# Fitting an antibody Fv to a DUF86 domain-containing protein

This site posed a mixed chemical problem: exposed hydrophobic side chains lay among acidic ones, so a binder had to cover the former without leaving buried carboxylates unpartnered. The target was a DUF86 domain-containing protein from Campylobacterales. All structures and binding effects here were computed, and none was tested experimentally.

Target sequence: MSNIQLHLEALIECIDKIEKYSKDFLSADEFYHDSKSFDASMMQFVVIGETISRLDDDFKNQQSQIPWQKIKDFRNIIAHDYFGIDPEEIWDIIQGKLIPLKKEILKILHVQKV

Starting Fv: VH: EVQLVESGGGLVKPGGSLKLSCTASGFTFRLKPMSWVRQTPEKRLEWVAFIDPGGSKIYYPDTVKGRFTISRDNAENTLYLQMSSLKSEDTAIYYCARGRFGVLAYWGLGTTLTVSS VL: DIQMTQSPSSLSASLGGRVTITCKASQDIEKFLAWYQHKPGKGPRLLIHYTSNLEPGIPSRFSGSGSGRDYSFSISNLEPEDVATYYCLQYYNLLSFGAGTKLELK

HC and LC mark the antibody's heavy and light chains, each numbered sequentially. Initially, HC Phe101 lay against target Phe74, Ile77, Ile85 and Ile90. HC Arg30, Lys32 and Arg100 formed salt bridges with target carboxylates, while LC Phe32 and Tyr50 covered target Ile77.

## HC loops and the target's Asp81–Gly84 stretch

Trial 1 introduced HC G54E and HC G102T, and the variant outperformed the starting design in silico. In CDR-H2, Gly54 had made no persistent contact, whereas Glu54 rested against target Tyr32 and hydrogen-bonded to target His33. In CDR-H3, Thr102 kept glycine's backbone hydrogen bond to target Asp81 and added another through its side chain. These gains may have outweighed losses elsewhere, including the HC Arg100 salt bridge. Both mutations were carried forward as the current lead.

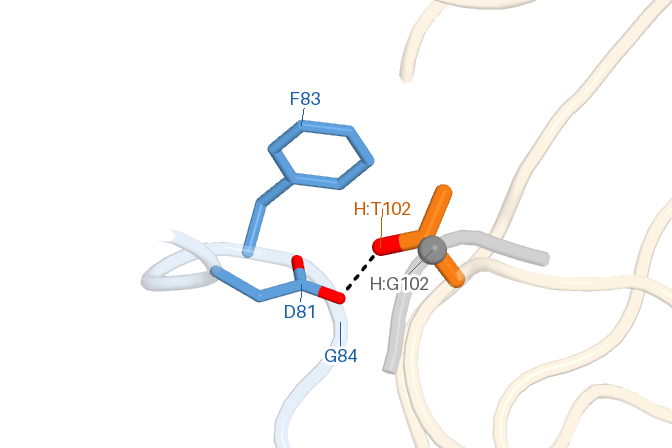
HC G102T beside target Asp81, Phe83 and Gly84, with the old side chain gray, the new one orange and target residues blue. These views use one predicted model apiece and draw its polar contacts as dashes; the text counts only contacts that most of the models share.

Trial 2, HC D52N with HC Y59F, left the score essentially unchanged. In CDR-H2, Asp52 and Asn52 both only grazed target Phe83, while Phe59 lost Tyr59's contact with that ring. Neither the charge nor the hydroxyl appeared essential, and the lead stayed.

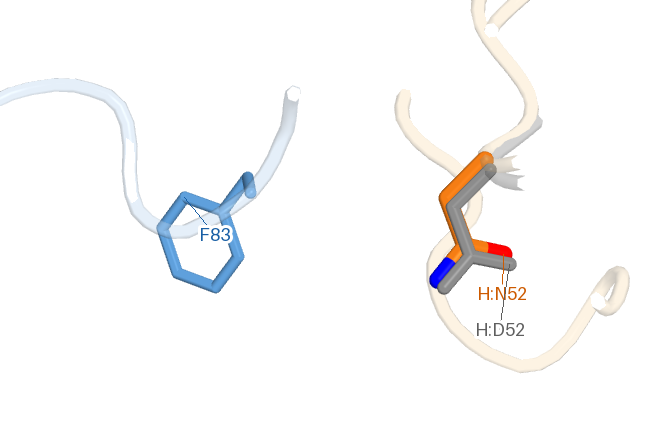
HC D52N near target Phe83.

Trial 3 paired HC R100I with HC T102N and underperformed badly in silico. Arg100 had lain against target Glu89, and Thr102 had bonded to target Asp81. The variant could not be placed reliably, so its contacts were unknown. Removing a positive charge beside an acidic patch was one plausible cause.

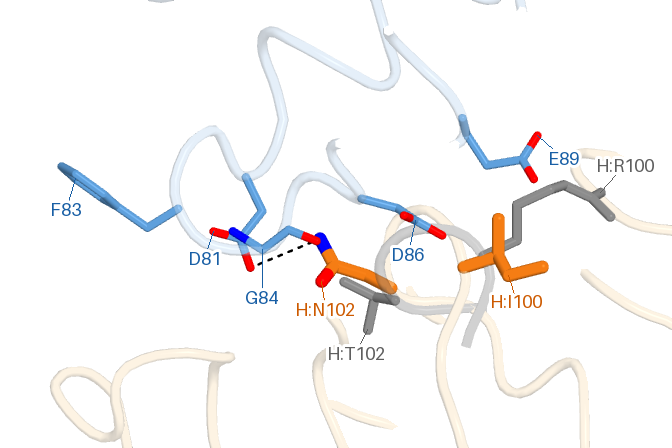
HC R100I and T102N with target Asp81, Phe83, Gly84, Asp86 and Glu89.

In trial 4, HC F50Y and HC T102H were computed to be roughly neutral and were not kept. Tyr50 lost Phe50's contacts with target Phe83 and Gly84. His102 gave up the hydrogen bonds to target Asp81 and leaned on Gly84 instead. Those bonds therefore seemed replaceable, a reason not to credit them alone for trial 1.

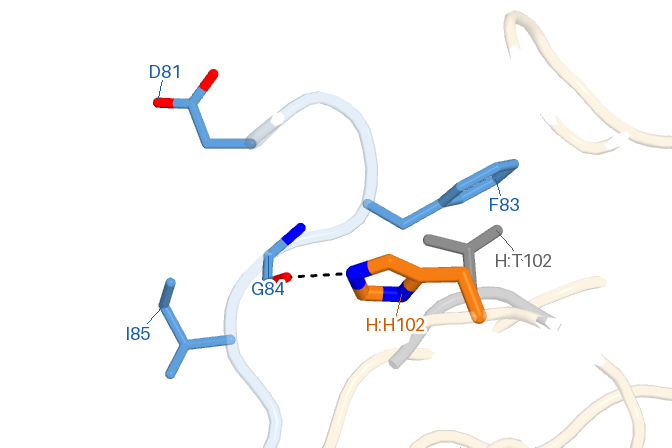
HC T102H with target Asp81, Phe83, Gly84 and Ile85.

HC Y59A and LC Y91H, in trial 5, performed about as well as the current lead without displacing it. Ala59 still touched target Phe83, suggesting that a ring was unnecessary there. In CDR-L3, Tyr91 had only brushed target His80, and His91 stayed similarly peripheral to His80 and Asp81.

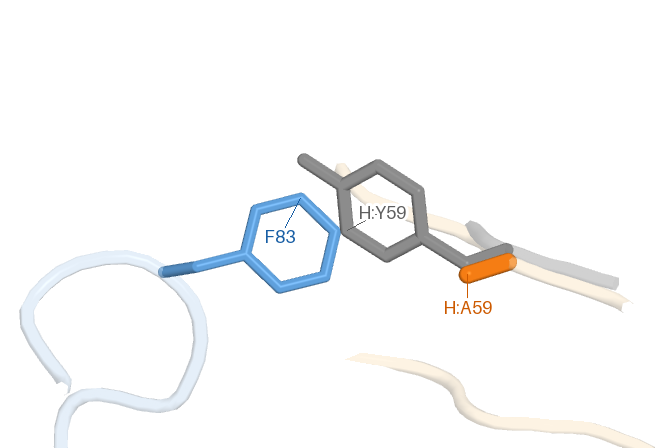
HC Y59A beside target Phe83.

## The Ile77 helix and the acidic rim

Trial 6 combined LC F32S and LC Y50F, which were expected to hurt binding severely. Phe32 in CDR-L1 had covered target Ile77 and His80. Tyr50 in CDR-L2 had contacted target Asp73 and Ile77 and hydrogen-bonded to Asn76. No dependable pose emerged, but serine offered much less nonpolar surface and phenylalanine lacked the hydroxyl, so either could have been responsible.

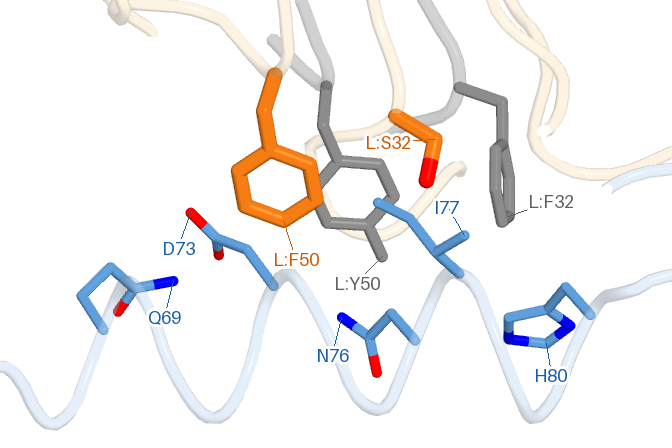
LC F32S and Y50F with target Gln69, Asp73, Asn76, Ile77 and His80.

With HC P33N and HC G99L in trial 7, the modelled interface improved. Like proline, Asn33 in CDR-H1 only skirted target Gly84 and Ile85, now also brushing Phe83. Leu99 in CDR-H3 was as marginal to target Asp86 as glycine had been. These contacts explained little, but the loops may have resettled: HC Phe101 reached target Ile78, LC Asn93 met target Tyr82, and HC Thr28 regained a hydrogen bond to target Glu88, although some other contacts lapsed. Both mutations joined the current lead.

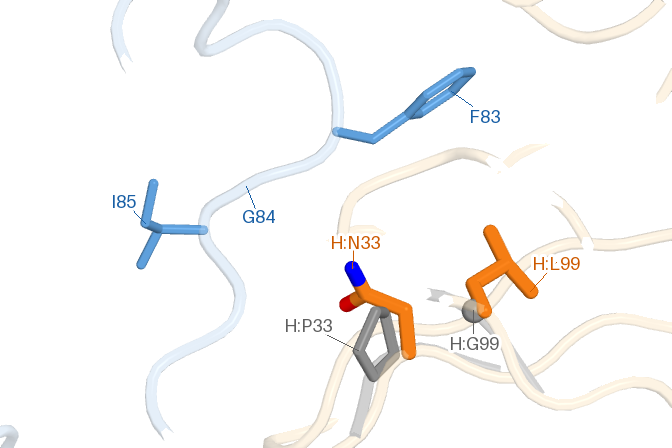
HC P33N and G99L with target Phe83, Gly84 and Ile85.

Trial 8, HC R30Y plus LC L94M, was far inferior by the score. Arg30 in CDR-H1 had formed a salt bridge with target Asp29, which neutral tyrosine could not reproduce. Leu94 in CDR-L3 had nestled against target Tyr82 and Phe83. With the variant's position uncertain, the lost charge could not be separated from the switch to flexible methionine.

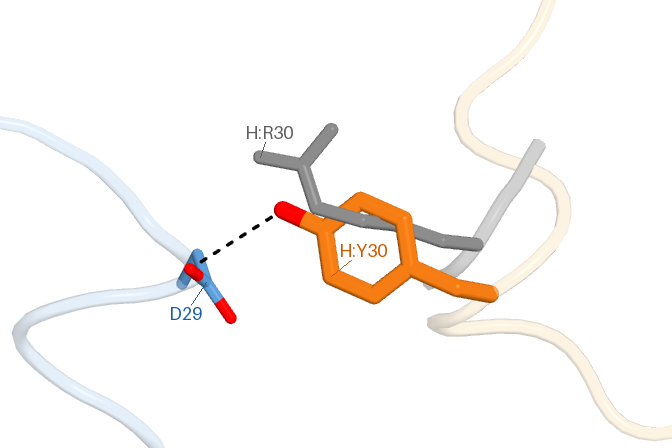
HC R30Y near target Asp29.

HC N33L and HC R100G, in trial 9, were computed to be strongly unfavorable, again with no trustworthy pose. Asn33 had bordered the target's Phe83–Ile85 stretch, and Arg100 had contacted target Glu89. Both trials that removed this arginine fared very poorly, consistent with a need for its charge or reach, although each carried another mutation.

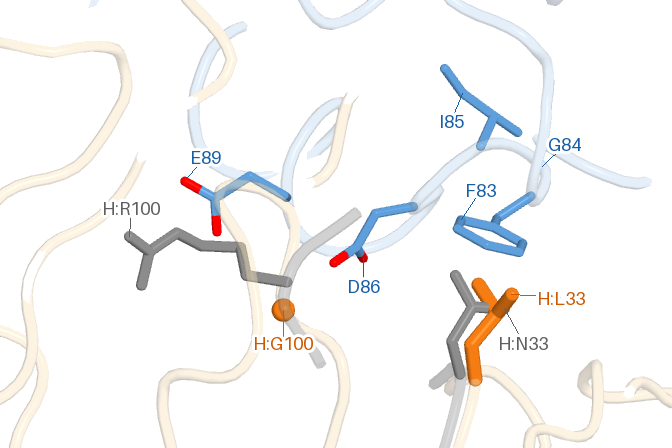
HC N33L and R100G, overlaid on the lead's pose, with target Phe83, Gly84, Ile85, Asp86 and Glu89.

## The hydrophobic patch and its neighbors

Trial 10 made HC F101L and LC Y91F, with no appreciable change in silico, so the lead stood. Phe101 had touched target Phe74, Ile77, Ile78, Ile85, Asp86, Glu89 and Ile90, and its backbone had bonded to Asp86. Leu101 retained only Phe74 and Glu89, while LC Phe91 remained marginal to target His80. A restored salt bridge from HC Arg100 to target Glu89 and a new hydrogen bond from HC Asn33 to the target Gly84 backbone may have compensated.

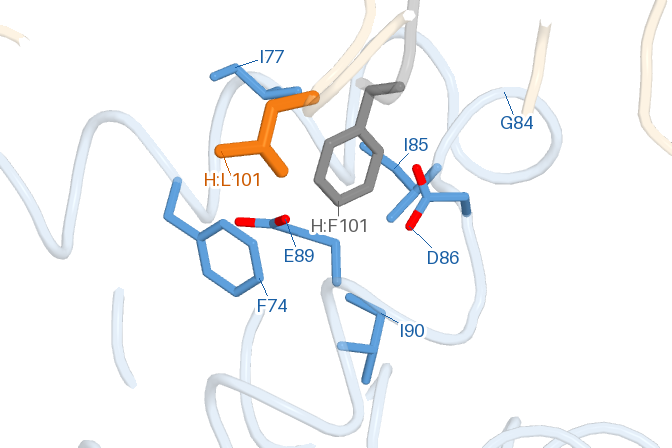
HC F101L with target Phe74, Ile77, Gly84, Ile85, Asp86, Glu89 and Ile90.

Under HC F50M and LC Y50H, in trial 11, the modelled interface deteriorated sharply and the pose became uncertain. HC Phe50 had contacted target Phe83, while LC Tyr50 had spanned target Asp73, Asn76 and Ile77. Since the HC contact had been lost harmlessly in trial 4, the LC mutation was the likelier culprit. Shorter histidine may have been unable to both cover Ile77 and bond to Asn76.

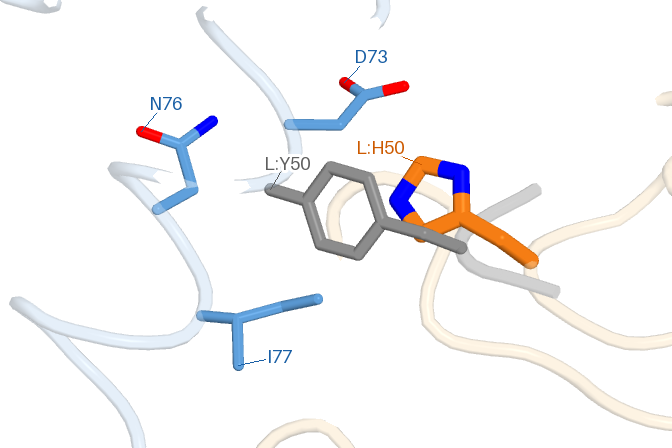
LC Y50H with target Asp73, Asn76 and Ile77.

Trial 12, HC R30N with HC F101H, underperformed the current lead in silico. Asn30 only grazed target Asp29, forfeiting the salt bridge. His101 hydrogen-bonded to target Glu89 and the Asp86 backbone but lost Phe74 and Ile78. Given that leucine had been tolerated, this patch may have preferred a nonpolar occupant, though the missing arginine could also have explained the decline.

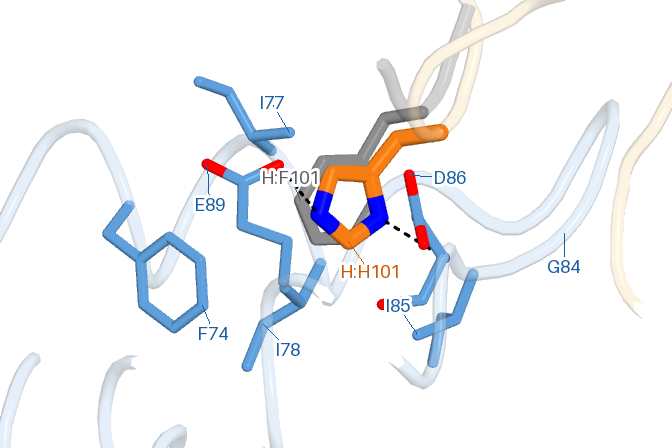
HC F101H with target Phe74, Ile77, Ile78, Gly84, Ile85, Asp86 and Glu89.

In trial 13, HC K32Y and LC F32M were expected to hurt considerably. Lys32 in CDR-H1 had lain against target Asp86 and Glu88, forming a salt bridge with Asp86, and LC Phe32 had covered target Ile77 and His80. The model gave no reliable placement, but losing either the charge or the flat ring could have accounted for the result.

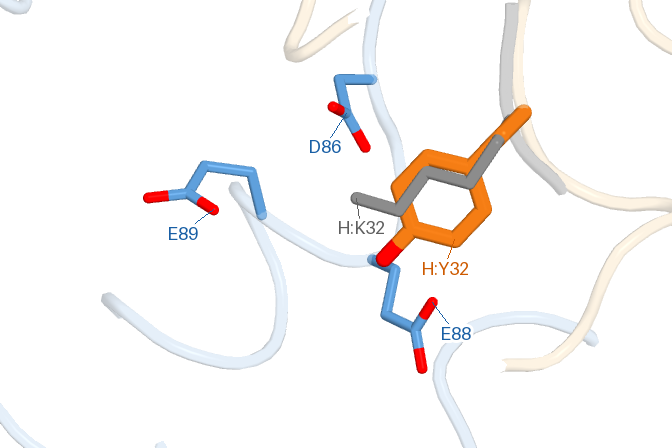
HC K32Y, overlaid on the lead's pose, with target Asp86, Glu88 and Glu89.

## The CDR-L3 and CDR-H2 edges

The trial 14 variant, HC Y59W with LC Y92T, was inferior by the score. Tyr92 had lain against target His80 and bonded to it through its backbone, whereas Thr92 offered a hydrogen bond without the packing. Trp59 and LC Leu94 both lost contact with target Phe83. Because Phe59 had lost that contact without penalty, uncovering His80 seemed the likelier cause, though tryptophan's bulk could have contributed.

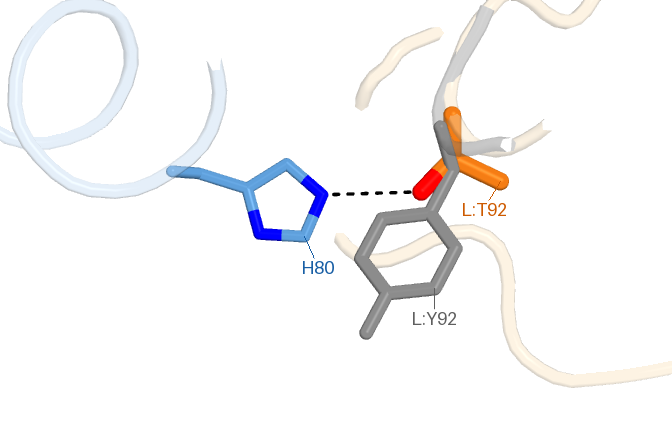
LC Y92T beside target His80.

Trial 15 introduced HC P53L and HC S56N, which were computed to be favorable. In CDR-H2, Pro53 had made no lasting contact, but Leu53 reached target Tyr32 and Pro87, nonpolar surfaces suited to a branched hydrocarbon. Position 56 had no stable target contact before or after. Leucine offered the more obvious explanation, although it was never tested alone. Both mutations were kept.

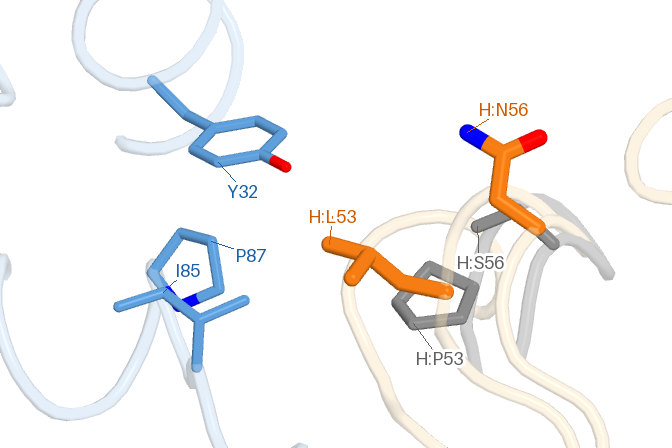
HC P53L and S56N with target Tyr32, Ile85 and Pro87.

## The overall interface

The trial 15 design was the best overall, carrying HC P33N, P53L, G54E, S56N, G99L and G102T with an unchanged LC. It was far superior to the start by the score, and its predicted interface was moderately confident. Some contacts had shifted along the way: HC Glu54 now hydrogen-bonded to target Tyr32, HC Asn33 bonded to the target Phe83 backbone, and HC Thr102 rested against Phe83.

Final Fv: VH: EVQLVESGGGLVKPGGSLKLSCTASGFTFRLKNMSWVRQTPEKRLEWVAFIDLEGNKIYYPDTVKGRFTISRDNAENTLYLQMSSLKSEDTAIYYCARLRFTVLAYWGLGTTLTVSS VL: DIQMTQSPSSLSASLGGRVTITCKASQDIEKFLAWYQHKPGKGPRLLIHYTSNLEPGIPSRFSGSGSGRDYSFSISNLEPEDVATYYCLQYYNLLSFGAGTKLELK

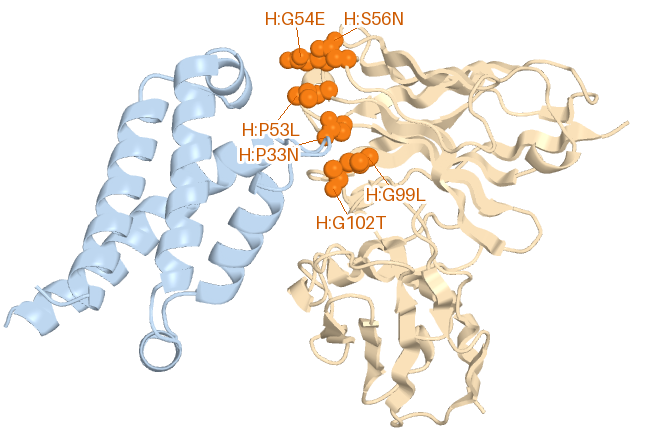
The final complex, with the target pale blue, the binder pale orange and side chains that differ from the start shown as orange spheres.

Since mutations came in pairs, preferences at single positions remained inferences. The predictions favored a nonpolar side chain at HC 101, facing the target patch around Phe74, with phenylalanine covering it most fully. They favored HC Arg30, Lys32 and Arg100 opposite target Asp29, Asp86/Glu88 and Glu89, respectively. They also favored aromatic LC Phe32, Tyr50 and Tyr92 over target Ile77 and His80, with Tyr50 bonding to Asn76.

At the edge, the models favored HC Leu53 and Glu54 around target Tyr32, while HC 52, HC 102 and LC 91 tolerated some variation. The changes to avoid, by these predictions, were neutralizing the basic residues, replacing those LC aromatics and making HC 101 polar.